Substitutions in an antibody Fv modelled against an Acaryochloris DUF3768 protein

The binder covers a patch of beta strands on the DUF3768 domain-containing protein from Acaryochloris, together with the flanking loops and part of a helix. This surface mixes aromatic and aliphatic side chains with polar groups and exposed backbone. The binder is an antibody Fv, with heavy (HC) and light (LC) variable domains. All structures and all effects of substitutions described here are computed predictions, not measurements.

Target sequence: MTITEATQATTIAQLNDRFRQGDHTLGQVYTTQLVQGLSSEEQQELFRLVRTFDDFNLSNDPRGEHNFGRIKFKGEVFNFKIDYYSPDLIHGSEDPEDLTITIRVLTLMHSSEY

Starting binder: VH: QVQLQESGPGLVKPSETLSLTCTVSGFSLGVRGIHWVRQAPGKGLEWLGVIAVKDIIIYNTPFTSRLTISVDTSKNQFSLKLSSVTAADTAVYYCARQIVTVISHWGQGTLVTVSS VL: EIVLTQSPDFQSVTPKEKVTITCRASQSIGSSLHWYQQKPDQSPKLLIKHASQSVSGIPSRFSGSGSGTDFTLTINSLEAEDAATYYCQQSYIGQDTFGQGTKLEIK

Folding the sequences together gives this model.
């Protein structure tokens, strides 16, 4: 890993953490069908766990981007995943660090929906 | 330039299904982030749902049993179906496109009246 | 469900006055709150995004502020064409919602 690659990963992780922790100027947050089926109180608690998540390691986050995590909740496993889109919301972003060409999408899902 | 055009019947009988189409032009096939919003005469805006990226569909909770949102990607044509309608479903129906992170482009709206 | 409550429901205003409209969310939504203007028989028009960010083509007399649960739309030096209904809308997580609307009329 070069110095530039390490710096890019750190910057992307900081943007993803900022987004996951509530800065929705960076993108949008969606839930899948099984998460939508949870009660309002359960969904709020699950998103609190997403916002406070810090268990990133080389096994689950090999690029150090903080764009994926697994959360155990009420005996089930849920995943959050951050994807990087261009403003057209069809194609991927060419540079996830460039906020002028990147819209982040966080999806919270049951592990069976991954 | 982005354009959204709603179309459908002006009149629907109670208990039947309301069906609307939104045709989106001015950008690439495969667009997502299309919202449906309605407004009963003299009332406020009511968000109905969205078809988002990854084909995630989210409905406003009271409508989950009656509402279906879908897309024909090859035509950039979005559909809304609302079953078992009553007079309370009489409204102007809008489709709207989210640009970047915010709903910013709206169709003209189409009035649907539910009446015997 | 996140409920947005606007205040006031209706206000009769004089040109050149400063007008303030509030929107309160039933839970914290950060800055995921947007403002729309709707004139009679027209589609809504985006005025302010993300609580306080300007929108291209919108007069600078429109500004927004707030975060969390309490948000404000301000019109500095009201003009006659600003007579309309104003809505707040939240896009925090999952479902969107609109406030019930605030109607401004010119005295």

Numbering is sequential along each chain and follows no antibody scheme. In the starting model, HC A52, I56 and I58 gather around target Y30, while HC V53 lies against target Y85, L89 and V105. HC Q98 hydrogen bonds to target Q28 and Y30. LC Y92 engages target H24, LC I93 rests on target V29 and F47, and LC G94 forms a backbone-to-backbone hydrogen bond with target V29.

The first variant, V to Y at HC position 100 in CDR-H3, is predicted to strengthen binding. Valine contacts only target I103. Tyrosine keeps that contact, reaches target P87 and hydrogen bonds to the backbone of target T100. Its longer reach and polar tip apparently outweigh losses elsewhere, including hydrogen bonds to target Y30 and Q36. This variant becomes the incumbent, the best design so far, on which each new variant is built and against which it is judged.

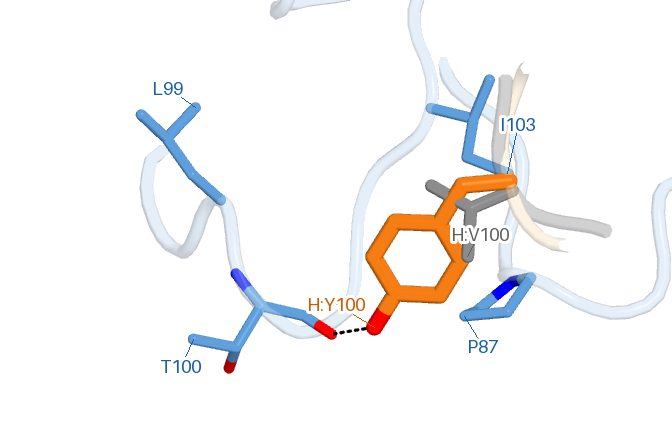
V to Y at HC position 100, with the old side chain in gray, the new one in orange and target P87, L99, T100 and I103 in blue. Throughout, dashed lines are the polar contacts of just the one model drawn; the text goes by what most predictions agree on, which may be fewer bonds.

Substituting L to R at HC position 29 in CDR-H1 is predicted to be damaging. Both side chains only graze target I90, so direct contacts explain little. HC Q98 and T101 lose their packing on target L89 and Q28, respectively, suggesting an indirect effect on CDR-H3.

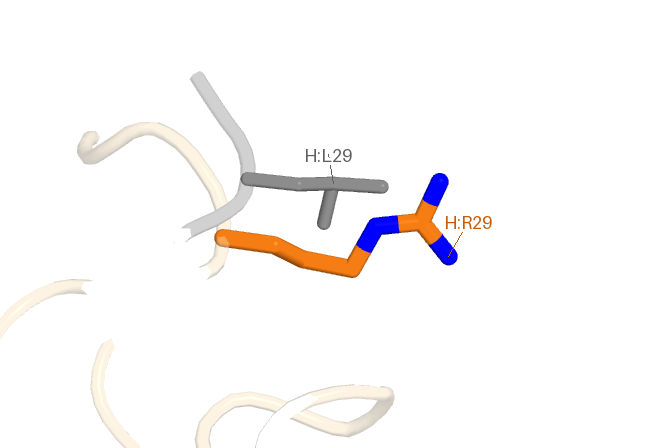
L to R at HC position 29, with no target residue near enough to show.

Together, R to L at HC position 32 and K to L at HC position 54 are predicted to weaken binding greatly. The CDR-H1 arginine brushes target D88 and L89, and the CDR-H2 lysine sits near the like charge of target K81. Neither leucine finds a stable contact, the pose shifts, and HC V53 and Q98 lose interactions. Any relief of charge repulsion seems too small to compensate.

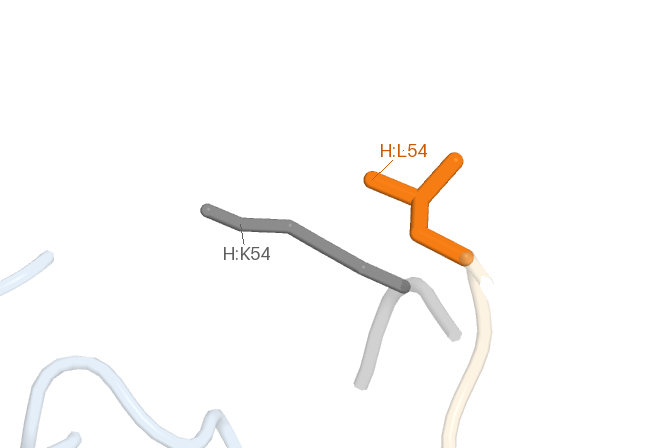
K to L at HC position 54, with the old binder overlaid on the new pose and no target residue close enough to draw.

A CDR-L1 variant with Q to T at LC position 27 and S to L at LC position 32 is predicted to be severely damaging. In the incumbent, the glutamine lies against target Q44 and the serine lightly touches target H24. The variant cannot be placed reliably on the target, so there are no new contacts to interpret.

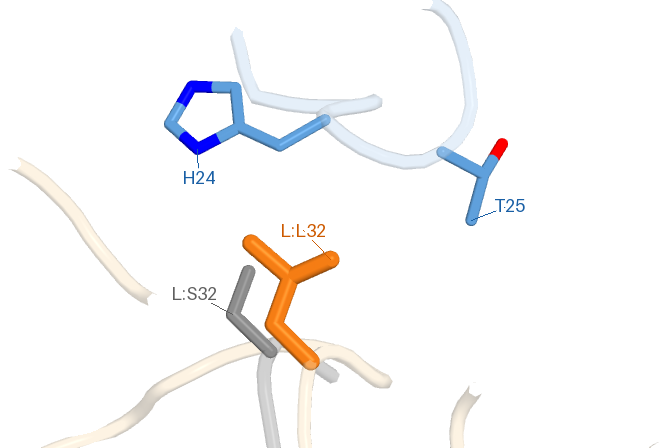
S to L at LC position 32, beside target H24 and T25.

For G to Y at HC position 33 in CDR-H1, the prediction is much weaker binding. Glycine scarcely meets target L89, whereas tyrosine packs against both target Y30 and L89. HC Q98 loses its own contact with that leucine, so the ring may compete for occupied space, although the contacts do not explain so large a penalty.

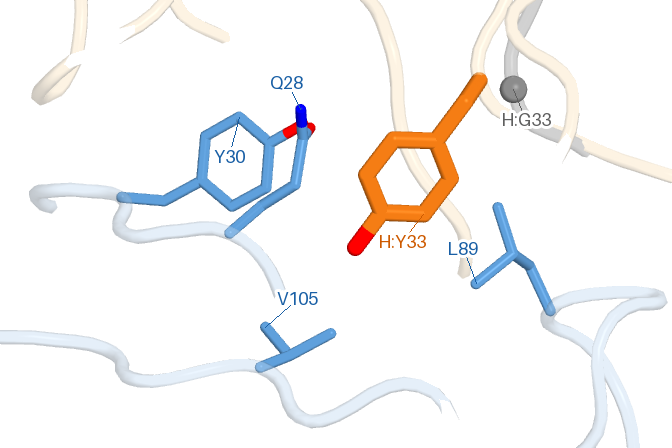
G to Y at HC position 33, with target Q28, Y30, L89 and V105.

Combining V to L at HC position 53 with I to T at LC position 93 is predicted to be highly damaging. The CDR-H2 leucine keeps the valine's partners and adds target Y30. The CDR-L3 threonine retains target F47 but releases V29, and its neighbours LC Y92 and G94 lose their backbone hydrogen bonds. A loosened CDR-L3 is a plausible cause, though neither substitution is tested alone.

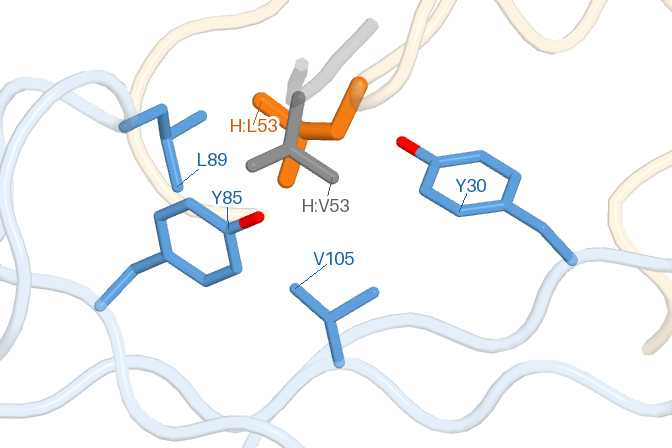
V to L at HC position 53, among target Y30, Y85, L89 and V105.

The pair G to H at HC position 33 and V to T at HC position 53 is predicted to be tolerated, with little net change, and the incumbent stays. Histidine packs against target Q28 and L89 and hydrogen bonds to Y30, while threonine keeps only target Y85 of the valine's partners. Gain and loss may cancel. HC position 33 can evidently accommodate a ring in this setting.

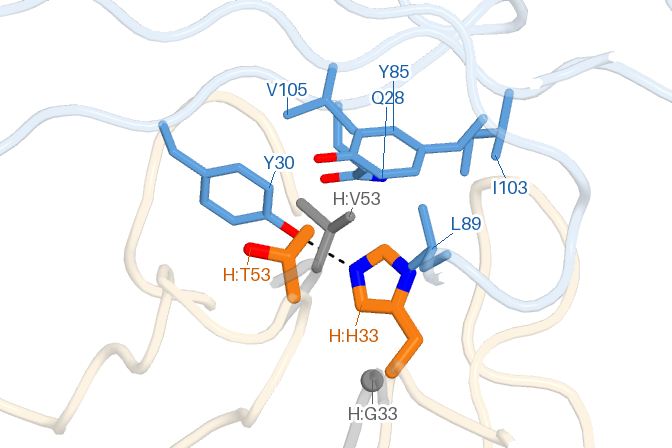
G to H at HC position 33 and V to T at HC position 53, with target Q28, Y30, Y85, L89, I103 and V105.

With R to S at HC position 97 and H to V at LC position 50, binding is predicted to weaken sharply. The CDR-H3 arginine skims target P87 and D88, whereas serine has no lasting contact. In CDR-L2, valine retains only a trace of the histidine's packing on target T25. Both smaller side chains withdraw from the target, and either could contribute.

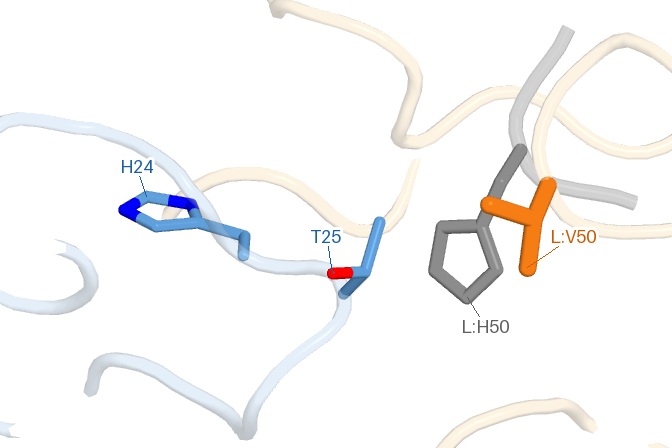
H to V at LC position 50, near target H24 and T25.

On its own, R to A at HC position 97 is predicted to be strongly damaging. Alanine gives up the marginal contacts with target P87 and D88, while HC V53 parts from target V105 and HC Q98 from target L89. The arginine thus matters more than its contacts suggest, perhaps by supporting the base of CDR-H3 or complementing the charge of target D88.

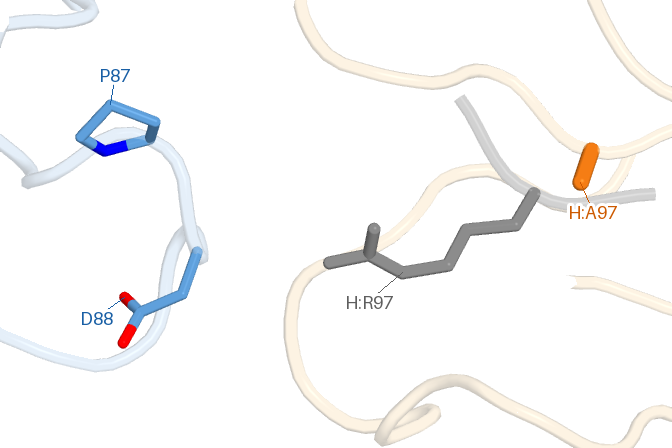
R to A at HC position 97, with target P87 and D88.

A variant carrying L to D at HC position 29 and I to R at LC position 93 is predicted to bind far more weakly. Aspartate loses the faint contact with target I90. Arginine still lies on target F47, but it leaves target V29 and brings a positive charge close to target R51, probably a poor exchange for a hydrophobic side chain.

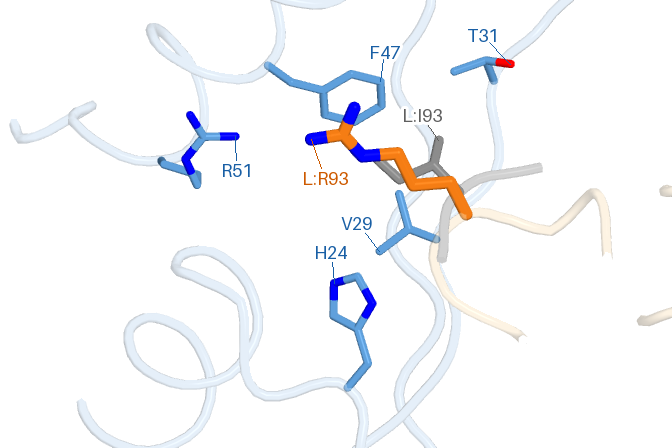
I to R at LC position 93, with target H24, V29, T31, F47 and R51.

Changing Q to L at HC position 98 and G to W at LC position 94 is predicted to be damaging. Leucine cannot make the glutamine's hydrogen bond to target Q28 and only grazes the surface. Tryptophan preserves the backbone bond with target V29, packs against target T31 and Q36 and hydrogen bonds to Q43, but LC I93 slips off target V29. The added contacts seem not to repay those lost.

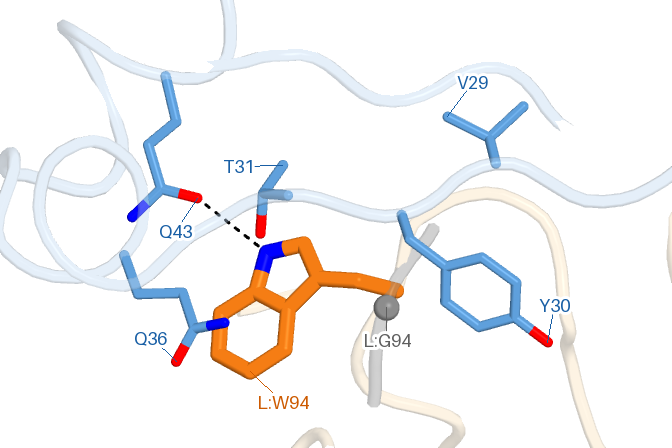
G to W at LC position 94, with target V29, Y30, T31, Q36 and Q43.

Y to F at HC position 100, together with I to R at LC position 93, is predicted to weaken binding greatly. The binder adopts a different pose, with phenylalanine on target D83, Y84, Y85 and G92 and arginine in a salt bridge with target E94. Losing the tyrosine hydroxyl and the isoleucine's hydrophobic fit may unseat the original arrangement, but their shares cannot be separated.

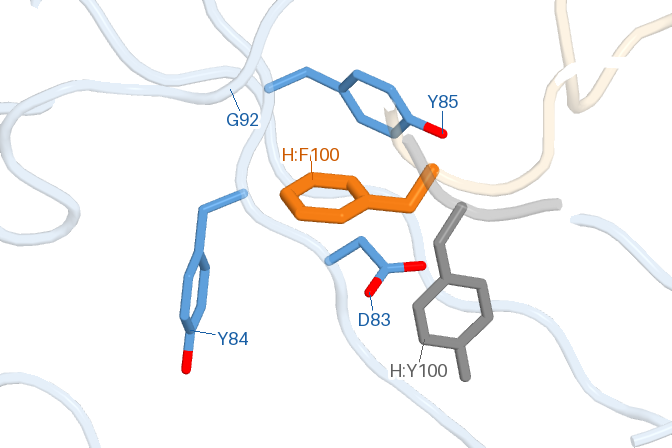
Y to F at HC position 100, with the old binder overlaid on the new pose beside target D83, Y84, Y85 and G92.

Pairing I to Y at HC position 99 with G to F at LC position 30 is predicted to be advantageous. Neither original residue holds a steady contact. The CDR-H3 tyrosine now rests on target P87, and the CDR-L1 phenylalanine covers target G22 and R51. Flat rings generally pack well against proline, glycine and arginine, which may explain the gain despite some rearranged CDR-H3 contacts. Both substitutions pass into the incumbent.

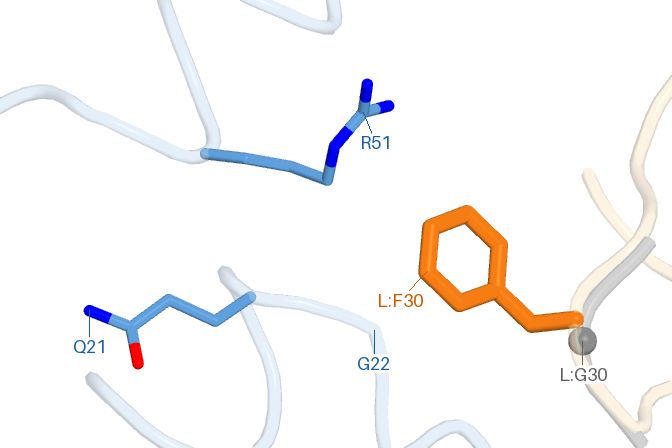
G to F at LC position 30, with target Q21, G22 and R51.

V to S at HC position 53 plus Y to D at LC position 92 is predicted to weaken binding. Serine stays against target Y85 and L89 but no longer reaches V105. Aspartate hydrogen bonds to target H24, yet lacks the tyrosine's packing there and its hydrogen bond to target R51. Both changes remove nonpolar surface, a likely source of the cost.

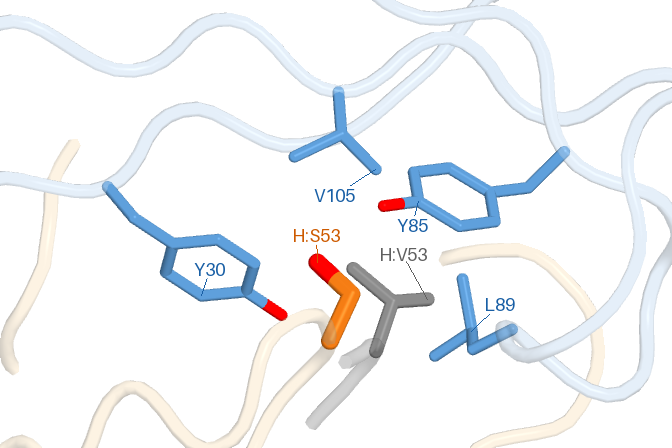
V to S at HC position 53, with target Y30, Y85, L89 and V105.

The single substitution G to F at LC position 94 is predicted to be damaging. The ring finds target Q43, Q44 and F47, but the backbone bond with target V29 disappears. LC Q27 and F30 also lose contact with target Q44 and R51, respectively. Accommodating the ring appears to disturb how the light chain sits.

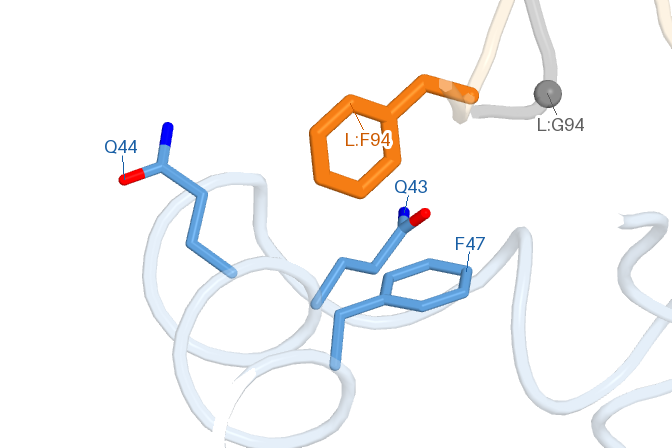
G to F at LC position 94, with the old binder overlaid on the new pose near target Q43, Q44 and F47.

Introducing H to Y at LC position 50 and S to N at LC position 91 is predicted to strengthen binding. Tyrosine extends the histidine's packing from target T25 to H24 and hydrogen bonds to the latter's backbone. The CDR-L3 asparagine makes no stable contact, giving up the serine's backbone bond to target Q28. Across the interface, HC R32 and K54 gain backbone bonds with target D88 and L89, while HC Y99 leaves target P87. The contacts point to LC Y50 as the likelier contributor, without isolating it, and both substitutions are carried forward.

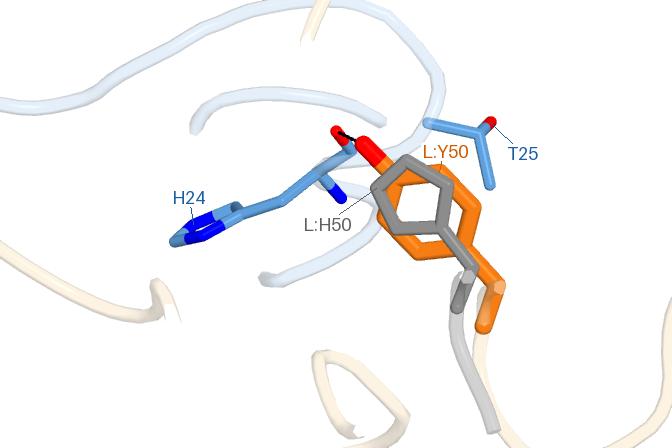
H to Y at LC position 50, with target H24 and T25.

Reverting F to G at LC position 30 is predicted to weaken binding. Packing on target G22 and R51 vanishes, as does the hydrogen bond from LC Y92 to target R51. This single change supports a contribution from the phenylalanine itself, which may also help position the target arginine.

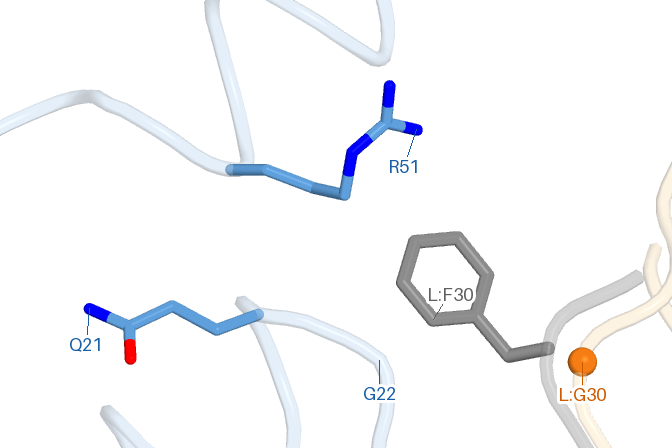
F to G at LC position 30, with target Q21, G22 and R51.

The combination of R to I at HC position 32 and G to A at LC position 94 is predicted to be damaging. Arginine has a backbone bond with target D88 and packs against target L89 and I90, whereas isoleucine merely brushes that loop. Alanine preserves the bond with target V29, so the visible loss lies with the heavy chain, although a cost from alanine remains possible.

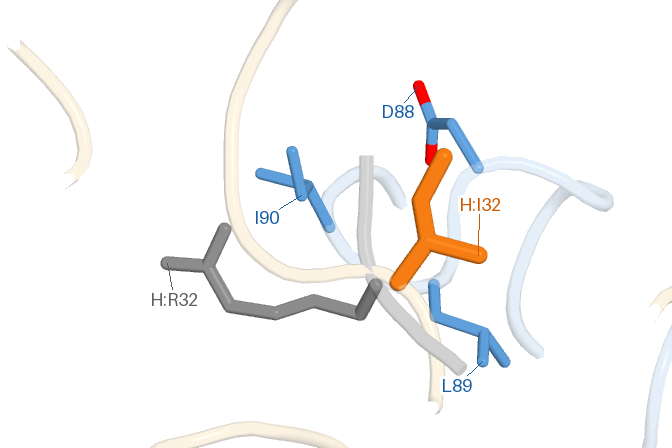
R to I at HC position 32, with target D88, L89 and I90.

The best design overall carries HC Y99 and Y100 with LC F30, Y50 and N91. Its interface is modelled with confidence, and it is predicted to bind far more strongly than the starting binder.

Final binder: VH: QVQLQESGPGLVKPSETLSLTCTVSGFSLGVRGIHWVRQAPGKGLEWLGVIAVKDIIIYNTPFTSRLTISVDTSKNQFSLKLSSVTAADTAVYYCARQYYTVISHWGQGTLVTVSS VL: EIVLTQSPDFQSVTPKEKVTITCRASQSIFSSLHWYQQKPDQSPKLLIKYASQSVSGIPSRFSGSGSGTDFTLTINSLEAEDAATYYCQQNYIGQDTFGQGTKLEIK

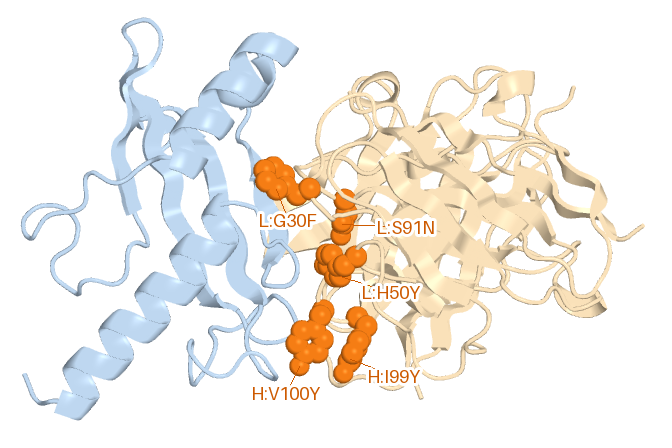
The whole final complex, with the target in pale blue, the binder in pale orange and side chains that differ from the start as orange spheres.

Against this target, the predictions favor a hydrophobic centre bordered by aromatic side chains. Aliphatic residues at HC positions 52, 53, 56 and 58 cover target Y30, with HC V53 also reaching target Y85, L89 and V105, while LC I93 covers target V29 and F47. Around them, tyrosines at HC position 100 and LC positions 50 and 92 combine packing with hydrogen bonds to the target's loops, and LC F30 lies over target G22 and R51. Single substitutions give the clearest support to HC Y100, HC R97 and LC F30.

The predictions also favor keeping HC L29, R32 and Q98, along with LC G94 and its backbone bond to target V29. They disfavor tyrosine at HC position 33 and large aromatics at LC position 94, despite the contacts these add. On the evidence of paired substitutions, polar or positive residues at LC position 93 and aliphatic replacements for HC R32 are also best avoided. Added bulk appears most useful where it reaches the loops at the edge of the site and leaves the central packing and backbone pairing in place.